Student: The target is a DUF3806 domain-containing protein from Micromonosporaceae, possibly just one domain of it.

Target sequence: MTTIEQIDGVDRGDPPHDSSTLVRRCTTLRRKSLDRFTPEDLRIMLGQREAVPILLPLAVDMLVDNPLAEGDFYPGDLLMTVLRLPSSTWVTLQDGRRRLTAAVAAVDLDPADLPPEVIDAVATAKQNSV

Starting nanobody, numbered sequentially along the chain: QVQLVESGGGLVQVGGSLRLSCVVSGSRSGLSRIGWYRQAPGKRREMVADIFGPDYKLYAGSVKGRFTISRDNAKKTSYLQMNNVKPEDTGVYYCRLGLFRIYWGQGTQVTVSS

Predicted structure:
């Protein structure tokens, strides 16, 4: 049973009682077994910039295998969250970023009814790859 | 077609050392989570050591200070250096790759003799 708290050694304590649902969810996820993480759990944490050094490489490796992995909203919602991360986030993960771009560029748009932002991301990745 | 091949197992005397290797092939993913697990006869498979992200390492309490996990991303290989081995370290050692899609190797037997 491995949690983010165990990996990074940081105990943030319980959230204040007036914390938002999102803050409480992230606190709970820091204590959740990584073996039970879902794409939605990753989407939430990375969207809030939580535990990025641990979670971003894991999310990238999963998205290379399945760029359209779906959290709670639509195919590719995790991908879009990851792609919106600032460029500074990627400085130590440049090979991962390149592998992700190649995987996204390879997505087949023809048989899928994808959200417009996912279609745009795929098109951009195809333009930026050789 | 992802394959994980463990090697380096065998017979080792109590207090001795062994180095296990796991070579990953067929994966386009990196090694953002790779680790070693073991199973003794009649027991559940248990975590021995894991590497997460850039180089966060976690060890089972029973091996901390004696075993060292490492990773060579260029060779797509993980290593487990086993020092000062004990009889309770006997078992089949498995390499594990991934978070959502989990890949296991076939295992390599480690036997600690007194």
């Amino acid at each position: 049973m491995t949690t983010i708290e165990q990996i990074d050694g940081v105990d943030r304590g319980d959230p204040p009682h007036d914390s938002s649902t999102l803050v409480r969810r992230c606190t709970t996820l820091r204590r959740k077994s990584l073996d039970r993480f879902t794409p939605e759990d990753l989407r939430i944490m990375l969207g809030q910039r939580e535990a990025v050094p641990i979670l971003l490489p894991l999310a990238v490796d999963m998205l290379v295998d399945n760029p359209l992995a779906e959290g709670d909203f639509y195919p590719g919602d995790l991908l879009m969250t990851v792609l919106r991360l600032p460029s500074s986030t990627w400085v130590t993960l440049q090979d991962g970023r390149r592998r992700l771009t190649a995987a996204v560029a390879a997505v087949d748009l023809d048989p899928a009814d994808l959200p417009p932002e996912v279609i745009d991301a795929v098109a951009t990745a195809k333009q930026n790859s050789v | 077609q992802v394959q994980l091949v463990e090697s380096g197992g065998g017979l080792v005397q109590v207090g001795g050392s062994l180095r296990l290797s796991c070579v990953v092939s067929g994966s386009r993913s990196g090694l953002s989570r790779i680790g070693w697990y073991r199973q003794a006869p009649g027991k559940r498979r248990e975590m021995v050591a894991d590497i997460f992200g850039p180089d966060y390492k976690l060890y089972a309490g029973s091996v901390k200070g004696r075993f060292t996990i490492s990773r060579d991303n260029a060779k797509k290989t993980s290593y487990l250096q086993m020092n000062n081995v004990k009889p309770e370290d006997t078992g089949v050692y498995y390499c594990r790759l991934g978070l959502f899609r989990i890949y296991w190797g076939q295992g390599t037997q480690v036997t600690v003799s007194s």

Tutor: All structures and effects here come from a predictive model, not from measurement, and real binding may differ.

Student: The first mutant combines R28K in CDR1 with F100G in CDR3. Binder Arg28 grazes target Val64 and Arg99, while Phe100 rests against target Phe37, Thr38, Leu42 and Met62. What happens?

Tutor: Predicted binding is much weaker, with no reliable pose. Stripping the ring from a largely hydrophobic patch is a plausible cause, though R28K may contribute.

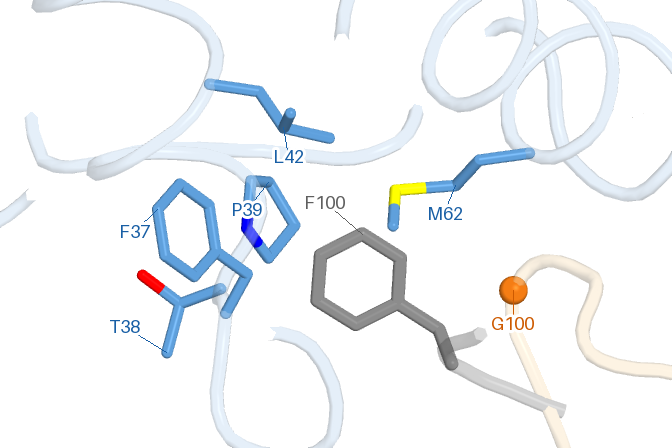
F100G beside target Phe37, Leu42 and Met62, with the old side chain in gray, the new in orange and target residues in blue. Only one of the repeated predictions is pictured each time, with dashes for its possible hydrogen bonds; the description keeps to bonds found in a majority of the models.

Student: What about G30K with P54V? The backbone of binder Gly30 hydrogen-bonds to target Asp61, and Pro54 in CDR2 brushes target Pro53.

Tutor: This gives far weaker predicted binding and no dependable placement. Lysine might crowd the backbone's approach to Asp61, or valine might reshape CDR2.

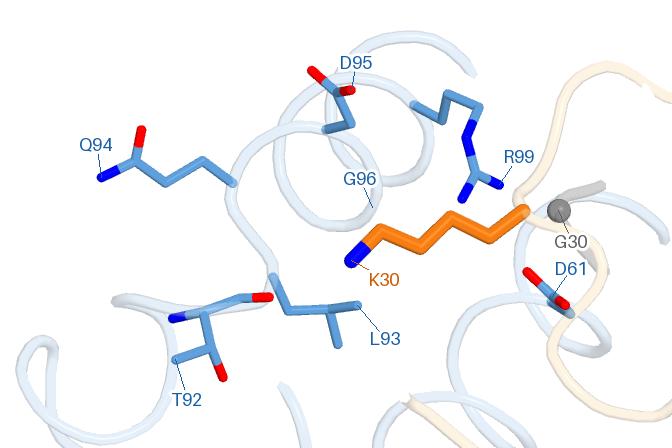
G30K overlaid on the earlier pose, near target Asp61, Leu93 and Arg99.

Student: And F52H alone? Binder Phe52 lies against target Thr2, Ile7 and Leu34.

Tutor: Predicted binding becomes much weaker, and the complex is uncertain. Histidine's polar ring probably suits the greasy surface of Ile7 and Leu34 poorly.

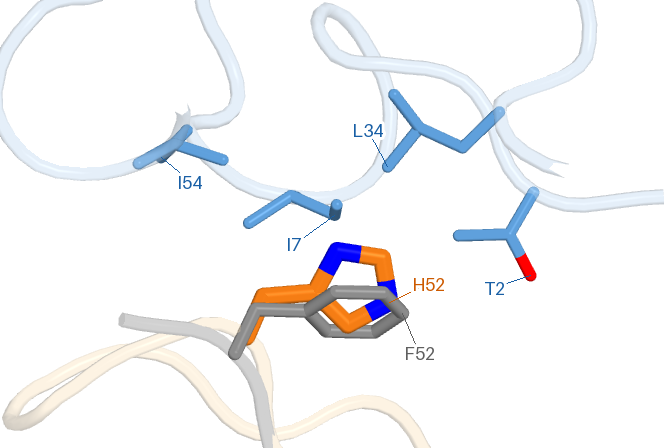
F52H overlaid on the earlier pose, with target Thr2, Ile7 and Leu34.

Student: Next come R28Q, S29R and F100Y. Binder Arg28 has its glancing contacts, Ser29 hydrogen-bonds to the backbone of target Asp61, and Phe100 occupies its hydrophobic patch.

Tutor: Together they make predicted binding far weaker, leaving no trustworthy pose. Arginine may be too large for position 29, or tyrosine's hydroxyl awkward to bury, but the replacements can't be separated.

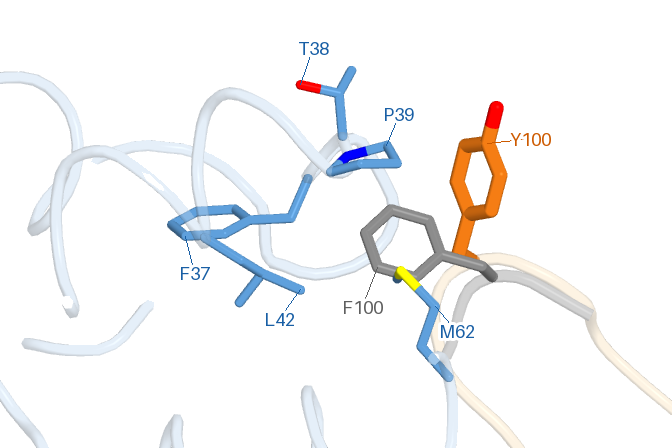
F100Y among target Phe37, Leu42 and Met62.

Student: How do S32N and R96Y fare? Binder Ser32 touches target Pro57, Leu58 and Asp61, hydrogen-bonding to Asp61 and the Pro57 backbone. Binder Arg96 forms a salt bridge with target Asp35.

Tutor: Predicted binding is weaker. Asn32 still bonds to Pro57 and Asp61, but Tyr96 finds no steady partner. Binder Arg33 also loses its bridge to Asp35, and Ser29 and Gly30 their bonds to Asp61. Loosening both acidic anchors probably outweighs some new CDR3 packing.

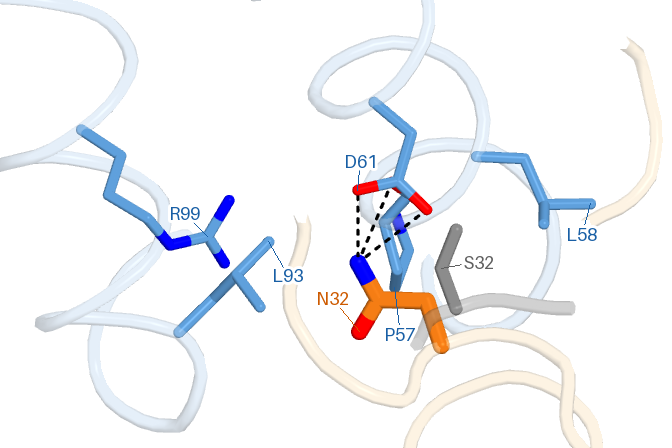
S32N next to target Pro57, Leu58 and Asp61.

Student: Suppose S29R comes with Y56V. Binder Ser29 bonds to target Asp61, and Tyr56 covers target Ile7, Asp8 and Ile54.

Tutor: Expect much weaker binding, with no convincing pose. Valine probably can't span the surface tyrosine covers, although Arg29, shared with an earlier weak mutant, is also suspect.

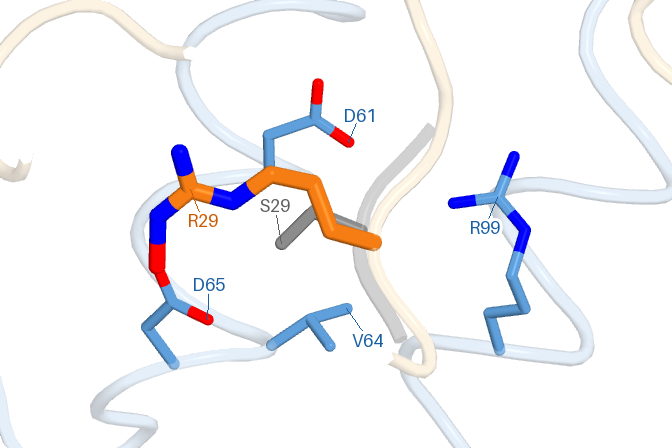
S29R near target Asp61, Val64, Asp65 and Arg99.

Student: What of R33N and P54G? Binder Arg33 makes a salt bridge to target Asp35, and Pro54 just reaches target Pro53.

Tutor: Predicted binding is stronger, so this becomes the current lead. Asn33 gives up the bridge and only skims target Leu58, and some CDR1 bonds to Asp61 go. However, Gly54 makes a backbone-to-backbone hydrogen bond with Pro53, and binder Phe100 gains target Leu58. Glycine's flexibility and free amide hydrogen may let CDR2 settle closer, though neither replacement is tested alone.

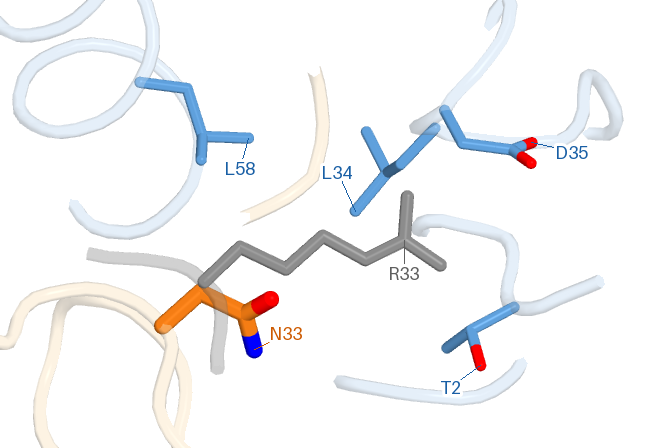
R33N with target Leu34, Asp35 and Leu58.

Student: On that lead, what do S32G and F100V do? Binder Ser32 sits against target Pro57 and bonds to Asp61, while Phe100 meets target Phe37, Leu58 and Met62.

Tutor: They leave predicted binding far weaker and the pose unresolved. Losing serine's hydroxyl and shortening the hydrophobic side chain could each hurt.

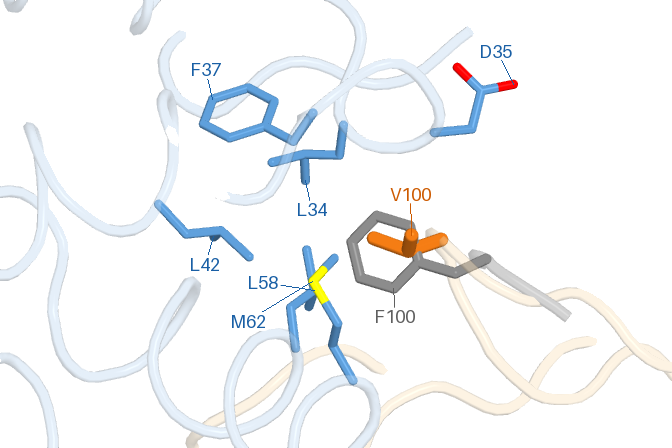
F100V facing target Phe37, Leu58 and Met62.

Student: And G98L? Binder Gly98 in CDR3 has no lasting contact with the target.

Tutor: With stronger predicted binding, this takes over as the current lead. Leu98 nestles against target Leu34, Asp35 and Leu58, probably filling space that glycine leaves empty. The pose shifts: binder Ser27 and the Arg28 backbone now bond to target Asp65, while binder Leu99 leaves target Leu34 and Leu58, and Phe100 leaves target Phe37.

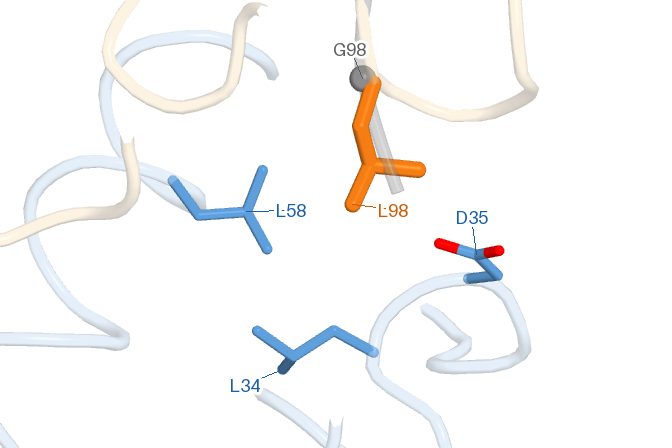
G98L by target Leu34, Asp35 and Leu58, with the old binder overlaid on the new pose.

Student: Now consider S27Y, G30Y and F52V. Binder Ser27 bonds to target Asp65, the Gly30 backbone to target Asp61, and Phe52 contacts target Thr2, Ile7 and Leu34.

Tutor: Much weaker binding is predicted, without a credible pose. The bulky tyrosines may disrupt CDR1's close fit against the aspartates, but no single replacement can be blamed.

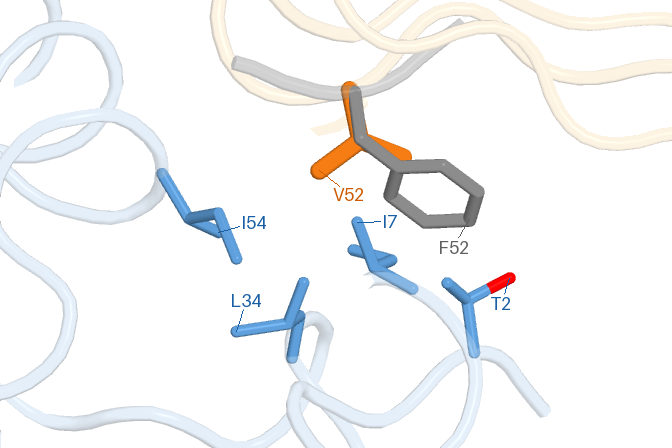
F52V near target Thr2, Ile7 and Leu34.

Student: Does I102R change things? Binder Ile102 leans on target Asp35.

Tutor: Yes, predicted binding is far weaker. Despite the opposite charges, Arg102 holds no steady target contact, and binder Ser27 and Arg28 lose their bonds to target Asp65. Isoleucine may help position CDR3, though the contacts don't fully explain so large a drop.

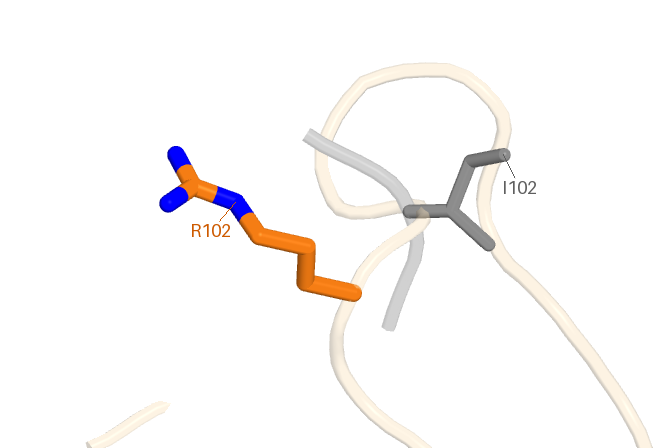
I102R with the old binder overlaid on the new pose, and no target residue close enough to draw.

Student: What follows from S29G, F52V and L99I? Binder Ser29 bonds to target Asp61, Leu99 rests on that same aspartate, and Phe52 still meets target Thr2, Ile7 and Leu34.

Tutor: Predicted binding comes out stronger, making this the current lead. The Gly29 backbone bonds to target Arg99, and Ile99 touches target Met62 as well as Asp61. Val52 keeps only Ile7, while binder Leu58 picks up Thr2 and Leu98 loses target Leu34. A closer CDR1 fit and added packing may explain the gain, but the credit is shared. Evidently position 52 can do without a ring here.

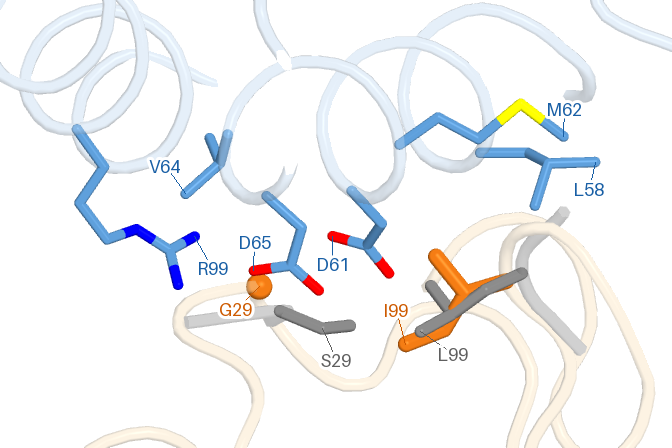
S29G and L99I near target Asp61, Met62 and Arg99.

Student: How about L31H, N33L and L98R? The backbone of binder Leu31 bonds to target Asp61, Asn33 grazes target Leu58 and Asp61, and Leu98 presses on target Asp35 and Leu58.

Tutor: The prediction is for weaker binding. His31 keeps the backbone bond, Leu33 contacts target Leu34, Asp35 and Leu58, and Arg98 bonds to the backbones of target Leu34, Asp35 and Phe37. Yet CDR1 loses its bonds to target Asp65, and binder Ile99 leaves Met62. The new contacts seem to come at the expense of more useful ones.

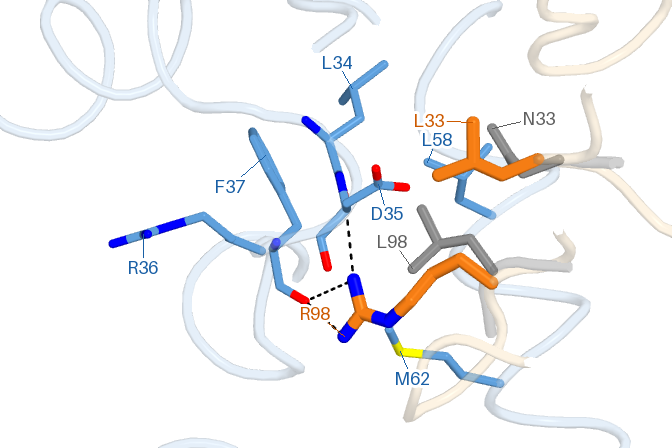
L98R and N33L beside target Leu34, Asp35, Phe37 and Leu58.

Student: And N33L with R28Y? Binder Asn33 has only those light contacts, and the Arg28 backbone bonds to target Asp65 and Arg99.

Tutor: Here predicted binding is much weaker. Tyr28 merely brushes target Val64 and Arg99, and Leu33 lies on target Leu34. Binder Ser27 loses Asp65, Leu98 loses target Leu58, and Ile99 loses Asp61. Both mutants with Leu33 let go of Asp65, suggesting that this leucine shifts the loops, though it never appears alone.

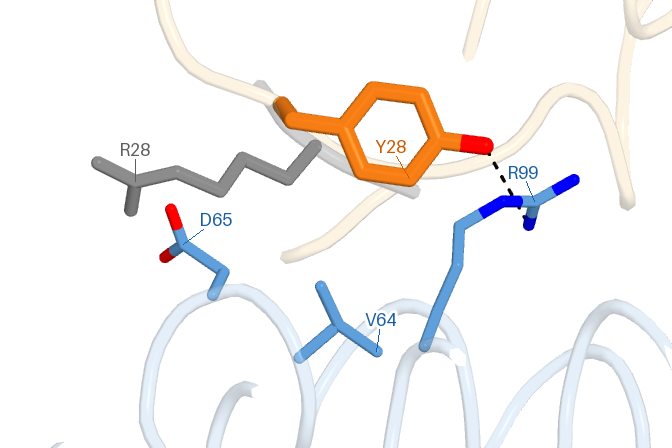
R28Y with target Val64, Asp65 and Arg99.

Student: What about L98D and F100E? Binder Leu98 touches target Asp35 and Leu58, and Phe100 now sits against target Pro39, Met62, Asn66 and Ala69.

Tutor: Predicted binding turns far weaker, and no clear pose emerges. Both replacements trade hydrophobic packing for negative charge near an acidic surface, so repulsion and the cost of burying charge are likely causes.

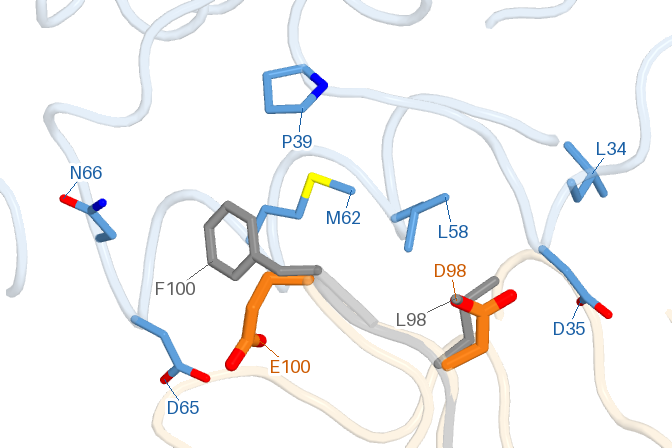
F100E and L98D overlaid on the earlier pose, near target Asp35, Leu58, Met62 and Asp65.

Student: Which design is best overall?

Tutor: The current lead, carrying S29G, R33N, F52V, P54G, G98L and L99I. Its predicted binding is far stronger than the starting design's, and its modelled interface is confident.

Final sequence: QVQLVESGGGLVQVGGSLRLSCVVSGSRGGLSNIGWYRQAPGKRREMVADIVGGDYKLYAGSVKGRFTISRDNAKKTSYLQMNNVKPEDTGVYYCRLLIFRIYWGQGTQVTVSS

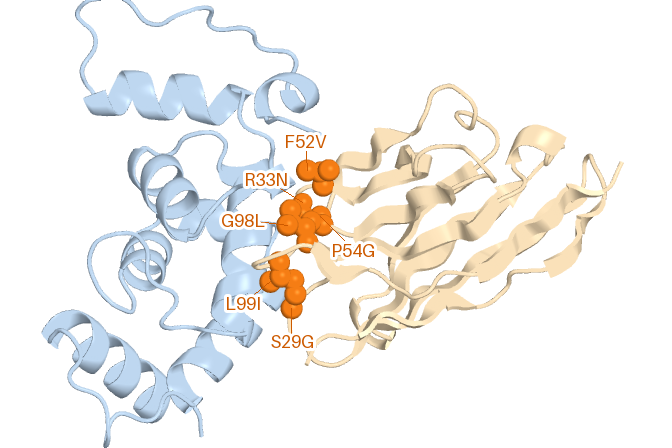
The final complex, with the target pale blue, the binder pale orange and side chains that differ from the start as orange spheres.

Student: So what does this target want from a binder?

Tutor: The predictions favor a close-fitting CDR1, with Ser27, Gly29, Gly30 and Ser32 staying small, that hydrogen-bonds to target Asp61, Asp65 and Arg99, largely through its backbone. In CDR3 they favor hydrophobic side chains: Leu98 against target Leu58, Ile99 and Phe100 around target Met62, and Ile102 beside Arg96's salt bridge to target Asp35. In CDR2, nonpolar Val52 and aromatic Tyr56 cover target Ile7, with flexible Gly54 between them.

They disfavor histidine at binder position 52 and arginine at 102. From combined replacements, and so less certainly, they also disfavor bulky additions to CDR1, charge at 98 and replacing Phe100. An acidic neighbor on the target is not reason enough to add arginine.